The target is a putative ovule protein from Solanoideae.

Target sequence: MIISMFTMMVFMTIKPTFYLESFEVRSFDLSGNGGPGTTLKANWETKISIKNTNTRSSVLVNQVETSLVYRYVALDVSYMDHVEIQKDSNVQILDAFSFPSSKRTFNADSAVKEMAKDRERGQIMFDLKLEVQLMVKSNVFHKSEKMRLFCERITLDFKNSTSNIPTWNGNKHECVSGL

Starting minibinder sequence: NDDDAGRVKLLRQDGVTYFLDARGERIARLDDKKEELTGDPKNPKFRPRLRAALPYLSPKQRARVEAVLA

Predicted complex (target, then binder):
Amino acid sequence: MIISMFTMMVFMTIKPTFYLESFEVRSFDLSGNGGPGTTLKANWETKISIKNTNTRSSVLVNQVETSLVYRYVALDVSYMDHVEIQKDSNVQILDAFSFPSSKRTFNADSAVKEMAKDRERGQIMFDLKLEVQLMVKSNVFHKSEKMRLFCERITLDFKNSTSNIPTWNGNKHECVSGL
Amino acid sequence: NDDDAGRVKLLRQDGVTYFLDARGERIARLDDKKEELTGDPKNPKFRPRLRAALPYLSPKQRARVEAVLA
């Protein structure tokens, strides 16, 4: 009985669900047309919610590393830790990204050139990559989890030839495991 | 050096907005219902993080934070 109850409790734990709620470009100052000397200075805002649907367990998010990615090239990274999410509850995280990154040097010269071409085409696409370490906690056990999640194909449109700020017109969606 | 000046990071849970540093440490707390902002004003991150967050707050939240920064 005790072993069976313990096994059942472990099987009934649910990993939290991550949702992309909004993705906003605050500034997007691109100088050049994709040739040598093309530069970018940009800022993004993201809103991600984390839902804990466990009815008997809390979730302690020990670490989240979120990368803003363009064509498999990281542009910036954001870091968060020590977030506890009670049973049957959620949290929202508003986060900001900058390019050039103030945290790390990323080699994004080719990505910046490609972004200039995407502006000329009127559409640009980003991904968010999340590296998550967490623990699902109850009164009787803890279960550590690592998750790699992608909020992919975040497609933004430049409204017209004079607009420098692309907008995301997509729907909020769940960020999913990658392989 | 785990803090970026001017970087915004917010956590919202149960009607409370937390102002975070770059590593996710809680610098200040704004209870939306009570309209109370708390935190350690001696913390050198306190004022810069509140100021950096202003563009991302609702008008009601912004007014309260501006009053504290005044």
């Amino acid at each position: 009985m005790i072993i069976s109850m313990f096994t059942m409790m472990v099987f009934m734990t649910i990993k939290p669900t991550f949702y992309l709620e909004s993705f906003e470009v605050r500034s997007f100052d691109l100088s050049g047309n994709g040739g040598p000397g093309t530069t970018l200075k940009a800022n993004w805002e993201t809103k991600i919610s984390i839902k804990n649907t466990n009815t008997r367990s809390s979730v302690l998010v020990n670490q989240v590393e979120t990368s803003l990615v363009y064509r498999y090239v990281a542009l910036d990274v954001s870091y968060m830790d020590h977030v506890e999410i009670q049973k049957d509850s959620n949290v929202q995280i508003l986060d900001a990204f900058s390019f050039p990154s103030s945290k790390r040097t990323f080699n994004a010269d080719s990505a910046v050139k490609e972004m200039a071409k995407d502006r000329e085409r009127g559409q640009i696409m980003f991904d968010l990559k999340l590296e998550v370490q967490l623990m699902v906690k109850s009164n009787v056990f803890h279960k550590s989890e690592k998750m790699r999640l992608f909020c992919e194909r975040i497609t933004l449109d430049f409204k017209n030839s004079t607009s420098n700020i692309p907008t995301w017109n997509g729907n909020k969606h769940e960020c999913v495991s990658g392989l | 050096n785990d803090d970026d000046a001017g970087r915004v990071k917010l956590l919202r849970q149960d009607g409370v907005t937390y102002f975070l540093d770059a590593r996710g440490e809680r610098i200040a707390r704004l209870d939306d219902k009570k309209e109370e902002l708390t935190g350690d004003p001696k913390n050198p991150k306190f004022r810069p993080r509140l100021r950096a967050a202003l563009p991302y707050l609702s008008p009601k939240q912004r007014a309260r934070v501006e009053a504290v920064l005044a």

All structures and binding effects described here come from computational prediction rather than measurement.

## Round 1: E25R

The substitution E25R reverses a charge on the binder's third strand, where Glu25 lies close to the target's like-charged Asp81. It is predicted to boost binding, and the variant replaces the starting design as the reference, the best design so far.

Arg25 only grazes Asp81, so relief of repulsion is a likelier explanation than a new salt bridge. Elsewhere, the binder's Val8 and Tyr56 gain contacts with target Glu45, although Val8 loses its backbone hydrogen bond to Ala96.

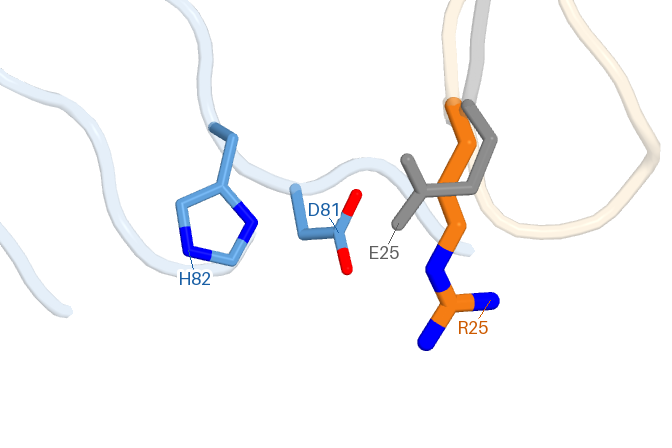
E25R near target Asp81 and His82, with the old side chain in gray, the new one in orange and target residues in blue. Throughout, dashed lines are the polar contacts of just the one model drawn; a bond that most other predictions lack is treated as absent in the text.

## Round 2: R26I, K42S, K45E

Binder Arg26, on the third strand, brushes target His82 and Glu84, while binder Lys42 and Lys45 have no stable target contact. Together, R26I, K42S and K45E are predicted to boost binding, and all are carried forward.

None of the new residues engages the target steadily. Binder Gln13 gains a hydrogen bond to the backbone of target Gln86, while binder Lys9 loses one to Ser78. No single substitution can be credited.

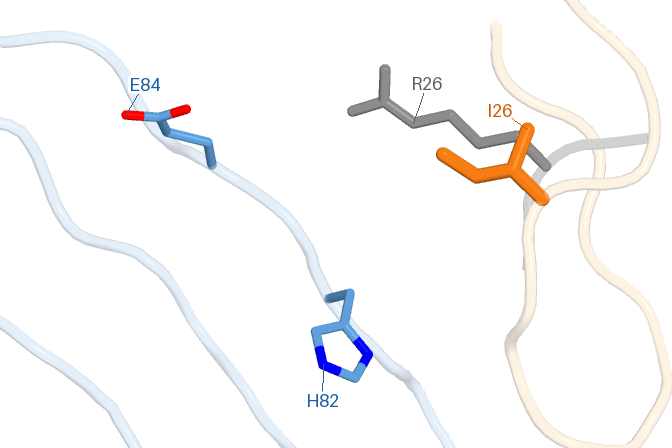
R26I beside target His82 and Glu84.

## Round 3: D21N

D21N neutralizes Asp21, a residue on the binder's second strand with no lasting target contact. The change is predicted to diminish binding and is dropped.

Asn21 also stays clear of the target, and binder Lys9 even regains its bond to Ser78. The contacts do not explain the loss.

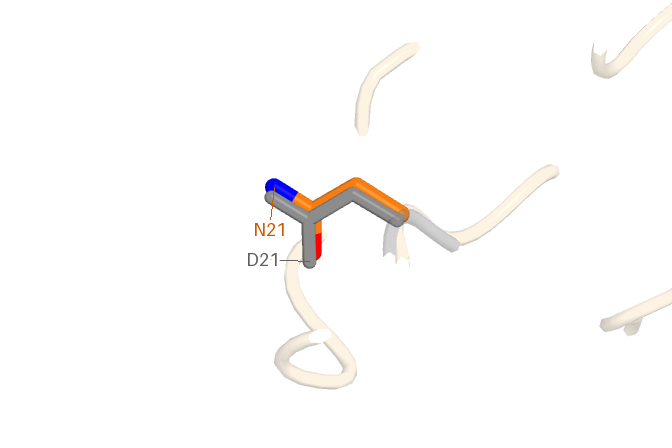
D21N, with no target residue near enough to draw.

## Round 4: D2S

Asp2, in the binder's first helix, has no steady partner on the target. With D2S, predicted binding is essentially unchanged, and the reference keeps Asp2.

Ser2 finds no partner either, suggesting that this charge matters little.

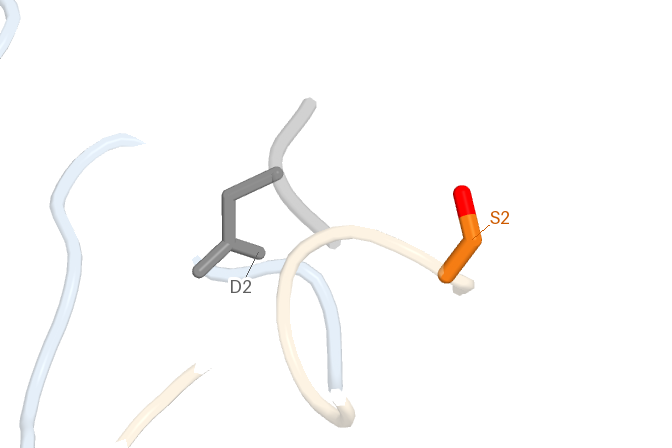
D2S, with the old binder overlaid on the new pose and no target residue within drawing range.

## Round 5: R7L, L11R, D14A

The binder's loop residue Arg7 rests against target Ala96, Leu11 on its first strand packs against Val83, Val91 and Ile93, and Asp14 skims Gln86 and Ser89. Combining R7L, L11R and D14A is predicted to diminish binding sharply, so the reference stands.

No reliable binding arrangement emerges. Placing charged arginine against a hydrophobic patch is plausibly costly, but its effect cannot be separated from the other substitutions.

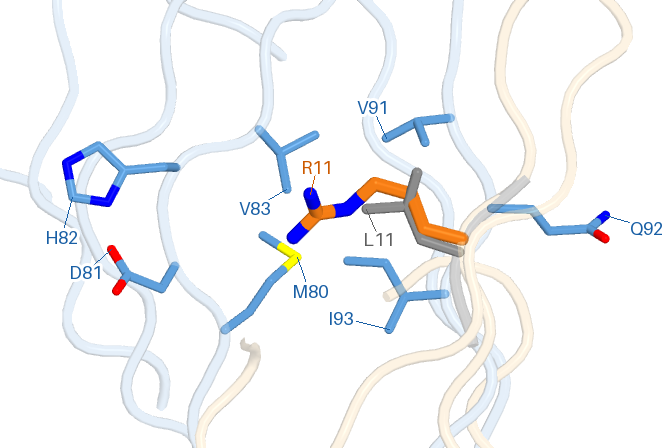
L11R overlaid on the earlier pose, near target Met80, Val83, Val91 and Ile93.

## Round 6: D4F, V8L, Q13A

Binder Asp4 forms a salt bridge with target Lys103, and Val8 lies against Glu45. Binder Gln13 hydrogen-bonds to the backbone of Glu84 and Gln86 and packs against Val91. D4F, V8L and Q13A together are predicted to diminish binding greatly and are discarded.

The variant's placement is uncertain. Phenylalanine cannot form the salt bridge, and alanine cannot supply glutamine's side-chain hydrogen bonds, though the share of each substitution is unknown.

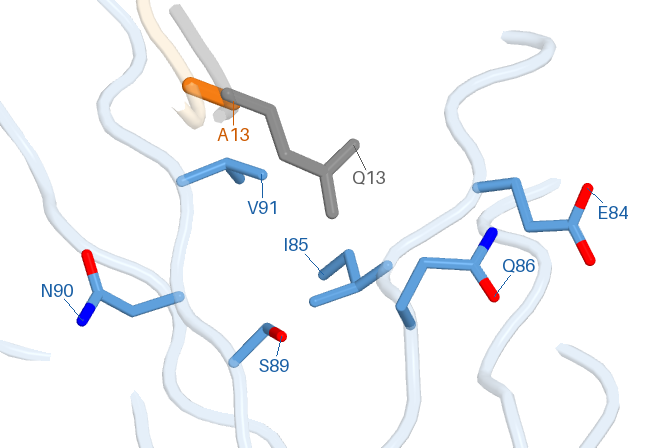
Q13A among target Glu84, Gln86 and Val91.

## Round 7: L20N, R25Q, Y56N

Binder Leu20 and Arg25 lightly touch target Met80 and Asp81, respectively. Tyr56, on the binder's second helix, hydrogen-bonds to target Glu45 and packs against Leu94. The set L20N, R25Q and Y56N is predicted to diminish binding severely and is rejected.

The model gives no dependable complex. Asparagine lacks tyrosine's reach and aromatic surface, and losing Leu20 might also loosen the binder's fold, but neither effect is isolated.

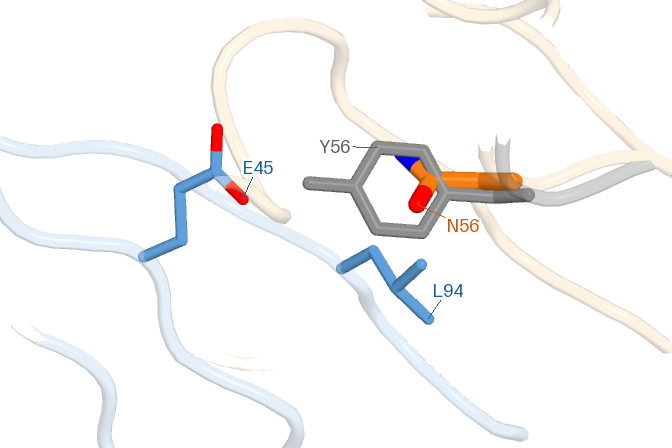
Y56N superimposed on the earlier pose, with target Glu45 and Leu94.

## Round 8: G24K

G24K adds a long, charged side chain to the binder's third strand, where Gly24 just reaches target Tyr79, Met80 and Asp81. This substitution alone is predicted to diminish binding sharply, and glycine stays.

No convincing docked structure remains, despite the acidic Asp81 nearby. The site may lack room for a large side chain, or the binder may need a backbone conformation that favors glycine.

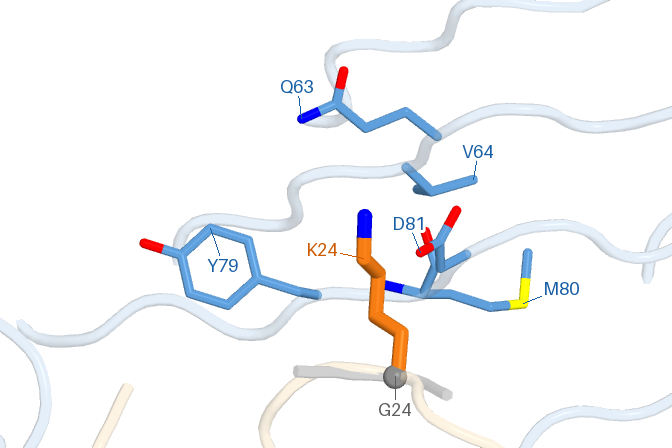
G24K overlaid on the earlier pose, near target Tyr79, Met80 and Asp81.

## Round 9: L11M, Q13N, G24H

This round alters binder Leu11 on the target's hydrophobic patch, Gln13 at the backbone of Glu84 and Gln86, and Gly24 beside Asp81. Jointly, L11M, Q13N and G24H are predicted to diminish binding greatly, and none is kept.

The binder's position again becomes uncertain. Methionine remains hydrophobic but is more flexible, asparagine shortens the amide's reach, and histidine adds bulk. Any of these could contribute.

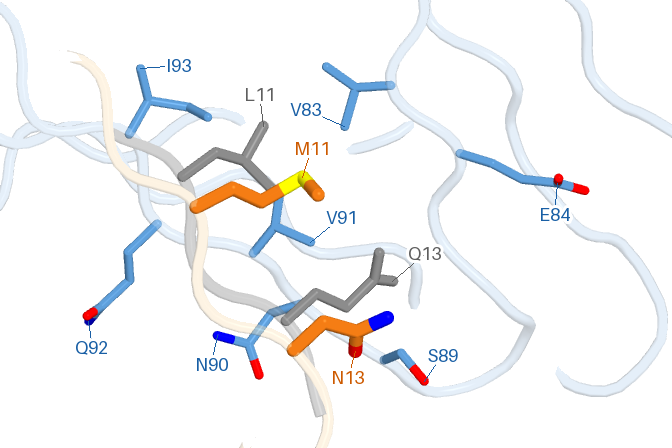
L11M and Q13N near target Val83, Glu84, Val91 and Ile93.

## Round 10: V8H, L11E, R25Y

In the reference, binder Val8 contacts target Glu45, Leu11 covers Val83, Val91 and Ile93, and Arg25 grazes Asp81. Introducing V8H, L11E and R25Y is predicted to diminish binding steeply, leaving the reference in place.

The binder docks differently. His8 has no steady contact, Glu11 meets target Tyr72, and Tyr25 packs against Tyr70, Arg71 and Met125 while hydrogen-bonding to Asp118 and the Met125 backbone. A charge at position 11 may disfavor the original site, and the new contacts evidently do not compensate.

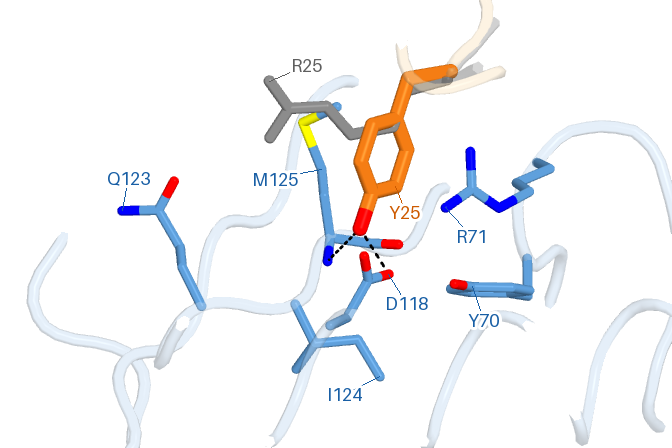
R25Y near target Tyr70, Arg71, Asp118 and Met125, with the old binder overlaid on the new pose.

## Round 11: R7L

R7L now appears alone, replacing the binder arginine that rests on target Ala96. It is predicted to diminish binding greatly and is not retained.

Leu7 makes no stable contact. The binder also loses the Asp4 salt bridge to Lys103, the Val8 contact with Glu45 and the Gln13 bond to Gln86. Arginine's long side chain may help seat this whole segment. R7L could thus account for the loss in round 5 without L11R.

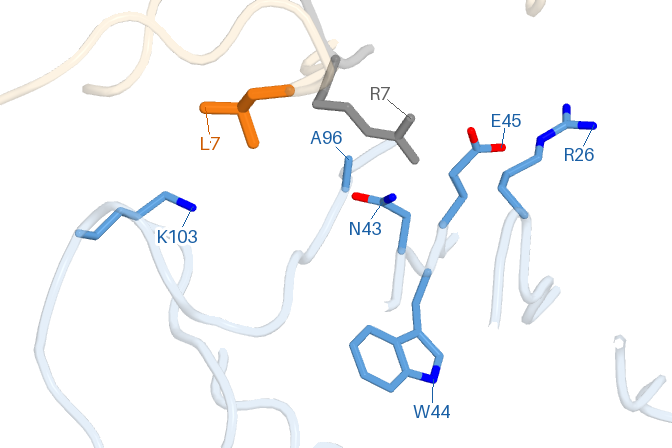
R7L near target Asn43, Glu45, Ala96 and Lys103.

## Round 12: D2P, L11I, R64K

Binder Leu11 packs against target Val83, Val91 and Ile93, whereas Asp2 and the third helix's Arg64 have no steady contacts. The combination D2P, L11I and R64K is predicted to boost binding and becomes the reference.

Ile11 keeps Val83 and Val91 but exchanges Ile93 for Met80, and binder Lys9 recovers its bond to Ser78. Isoleucine's branching near the backbone suits a strand and may fit this patch better. Pro2 and Lys64 remain off the interface, though indirect contributions cannot be excluded.

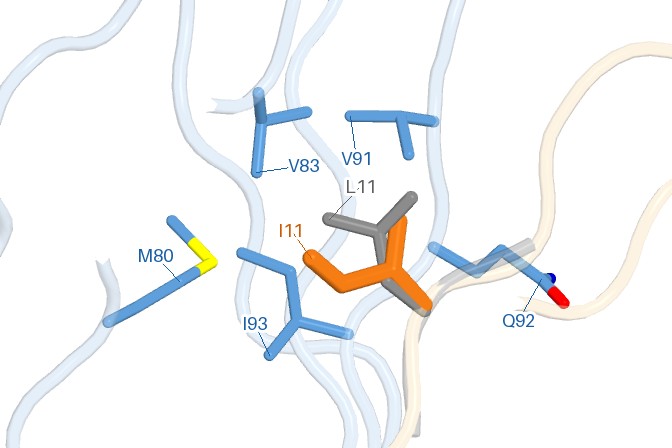
L11I among target Met80, Val83, Val91 and Ile93.

## Round 13: G24H

Binder Gly24 now shares a backbone hydrogen bond with target Asp81. On its own, G24H is predicted to diminish binding, so the reference is unchanged.

His24 packs against Asp81 and hydrogen-bonds to both its side chain and backbone. These added contacts do not explain the decline. As with lysine, the cost may lie in crowding or backbone strain.

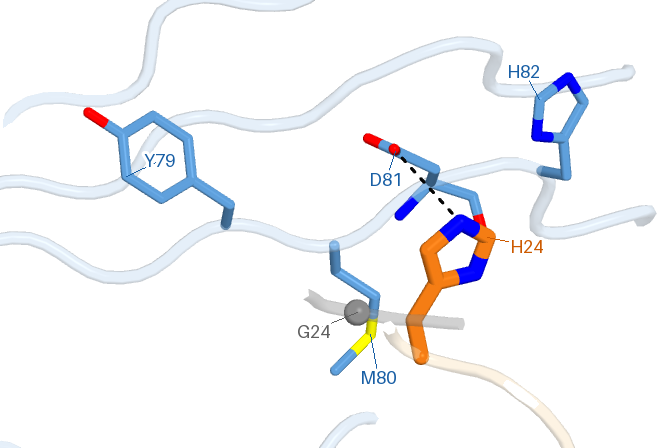
G24H beside target Tyr79, Met80, Asp81 and His82.

## Round 14: L10M, R12I, Y56L

Binder Leu10, Arg12 and Tyr56 all pack against target Leu94. Leu10 and Arg12 also pair through their backbones with Leu94 and Gln92, respectively. Arg12 has a further hydrogen bond to Gln92 and sits near like-charged Lys47, while Tyr56 bonds to Glu45. Together, L10M, R12I and Y56L are predicted to diminish binding and are set aside.

Met10 and Ile12 preserve the pairing and packing, but the extra Gln92 bond disappears. Leu56 loses Glu45 and scarcely reaches Leu94. These losses may outweigh removing the repulsion with Lys47.

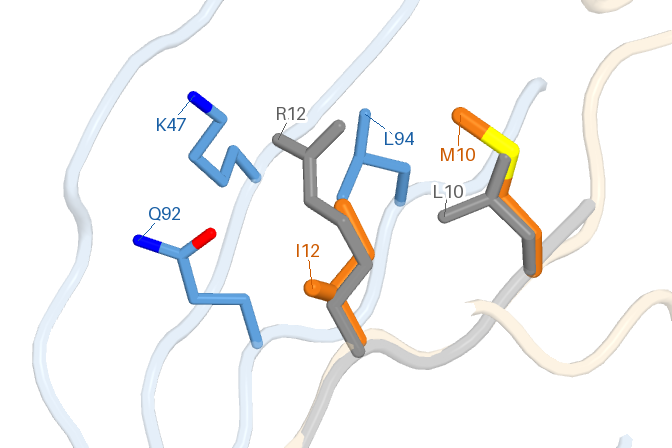
R12I and L10M with target Lys47, Gln92 and Leu94.

## Round 15: L10F

L10F enlarges the binder residue that both packs against target Leu94 and pairs with its backbone. The substitution is predicted to diminish binding, and leucine remains.

Phe10 retains both interactions, but its binder neighbors Lys9 and Arg12 lose hydrogen bonds to Ser78 and Gln92, respectively. The ring may nudge the strand out of its preferred fit.

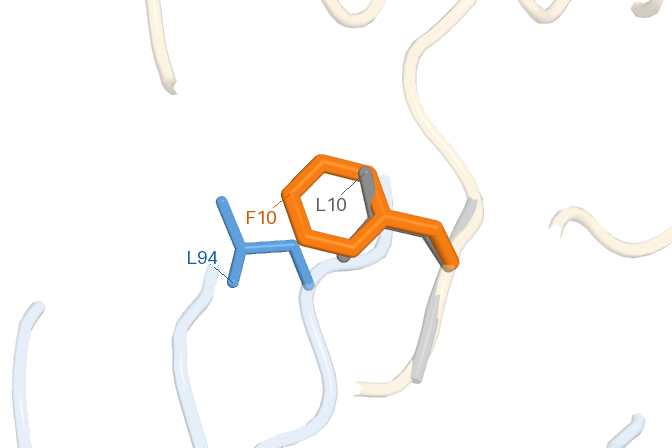
L10F against target Leu94.

## Round 16: D4G

D4G removes the binder side chain that forms a salt bridge with target Lys103. Binding is predicted to stay about level, and the reference keeps Asp4.

Gly4 only brushes target Ser102, while binder Arg7 gains packing against Asn43. The salt bridge appears dispensable, so its loss alone is unlikely to explain round 6.

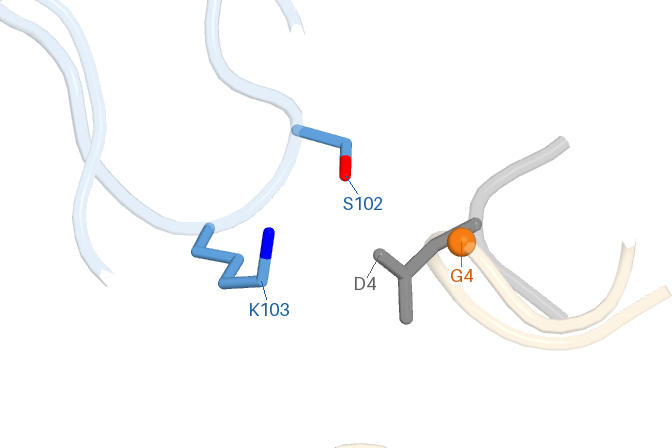
D4G near target Ser102 and Lys103.

## Round 17: D4E, L20I, R23L

Binder Asp4 pairs with target Lys103, Leu20 skims Met80, and loop residue Arg23 lightly contacts Tyr79 and Asp81. The set D4E, L20I and R23L is predicted to diminish binding sharply and is discarded.

No trustworthy complex results, which such peripheral contacts do not readily explain. Since position 4 tolerates glycine, an effect of L20I or R23L on the binder's shape is plausible but untested.

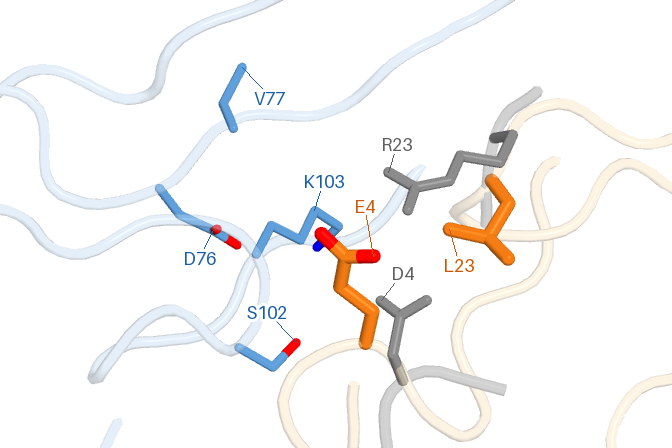
D4E and R23L overlaid on the earlier pose, with target Asp76, Val77, Ser102 and Lys103.

## The resulting design and what the target favors

The best design is the round 12 reference, carrying D2P, L11I, E25R, R26I, K42S, K45E and R64K. It is predicted to bind far better than the starting design, with a confidently modelled interface.

Final sequence: NPDDAGRVKLIRQDGVTYFLDARGRIIARLDDKKEELTGDPSNPEFRPRLRAALPYLSPKQRAKVEAVLA

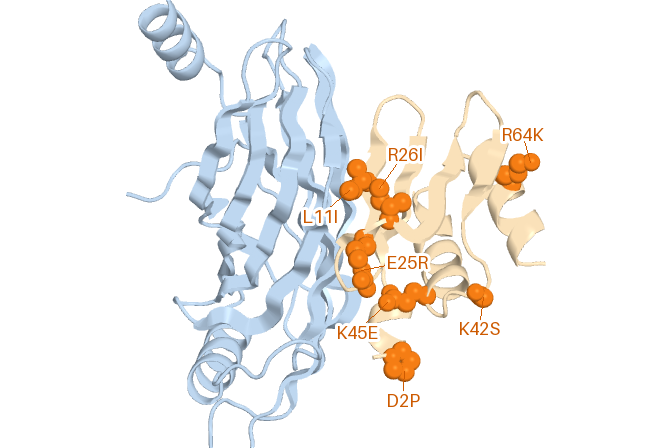
The whole final complex, with the target in pale blue, the binder in pale orange and side chains that differ from the start as orange spheres.

The predictions favor a binder strand that pairs, through positions 10 and 12, with the target backbone at Leu94 and Gln92. Leucine suits position 10 better than phenylalanine. Position 11 appears to want a branched hydrophobic side chain, such as isoleucine, against target Met80, Val83 and Val91.

Long side chains with polar ends surround this core. Binder Arg7, reaching target Asn43 and Ala96, has the clearest support. Lys9 engages Ser78, Tyr79 and Asp95, Arg12 bonds to Gln92, Gln13 reaches the backbone of Glu84 and Gln86, and Tyr56 spans Glu45 and Leu94. These look worth keeping, although none of them is substituted alone. Beside target Asp81, the predictions favor glycine at binder position 24 and arginine over glutamate at 25, whereas the acids at positions 2 and 4 seem optional.

They disfavor leucine at position 7, asparagine at 21, bulk at 24 and, less certainly, a charge at 11. Additional contacts alone do not ensure better predicted binding.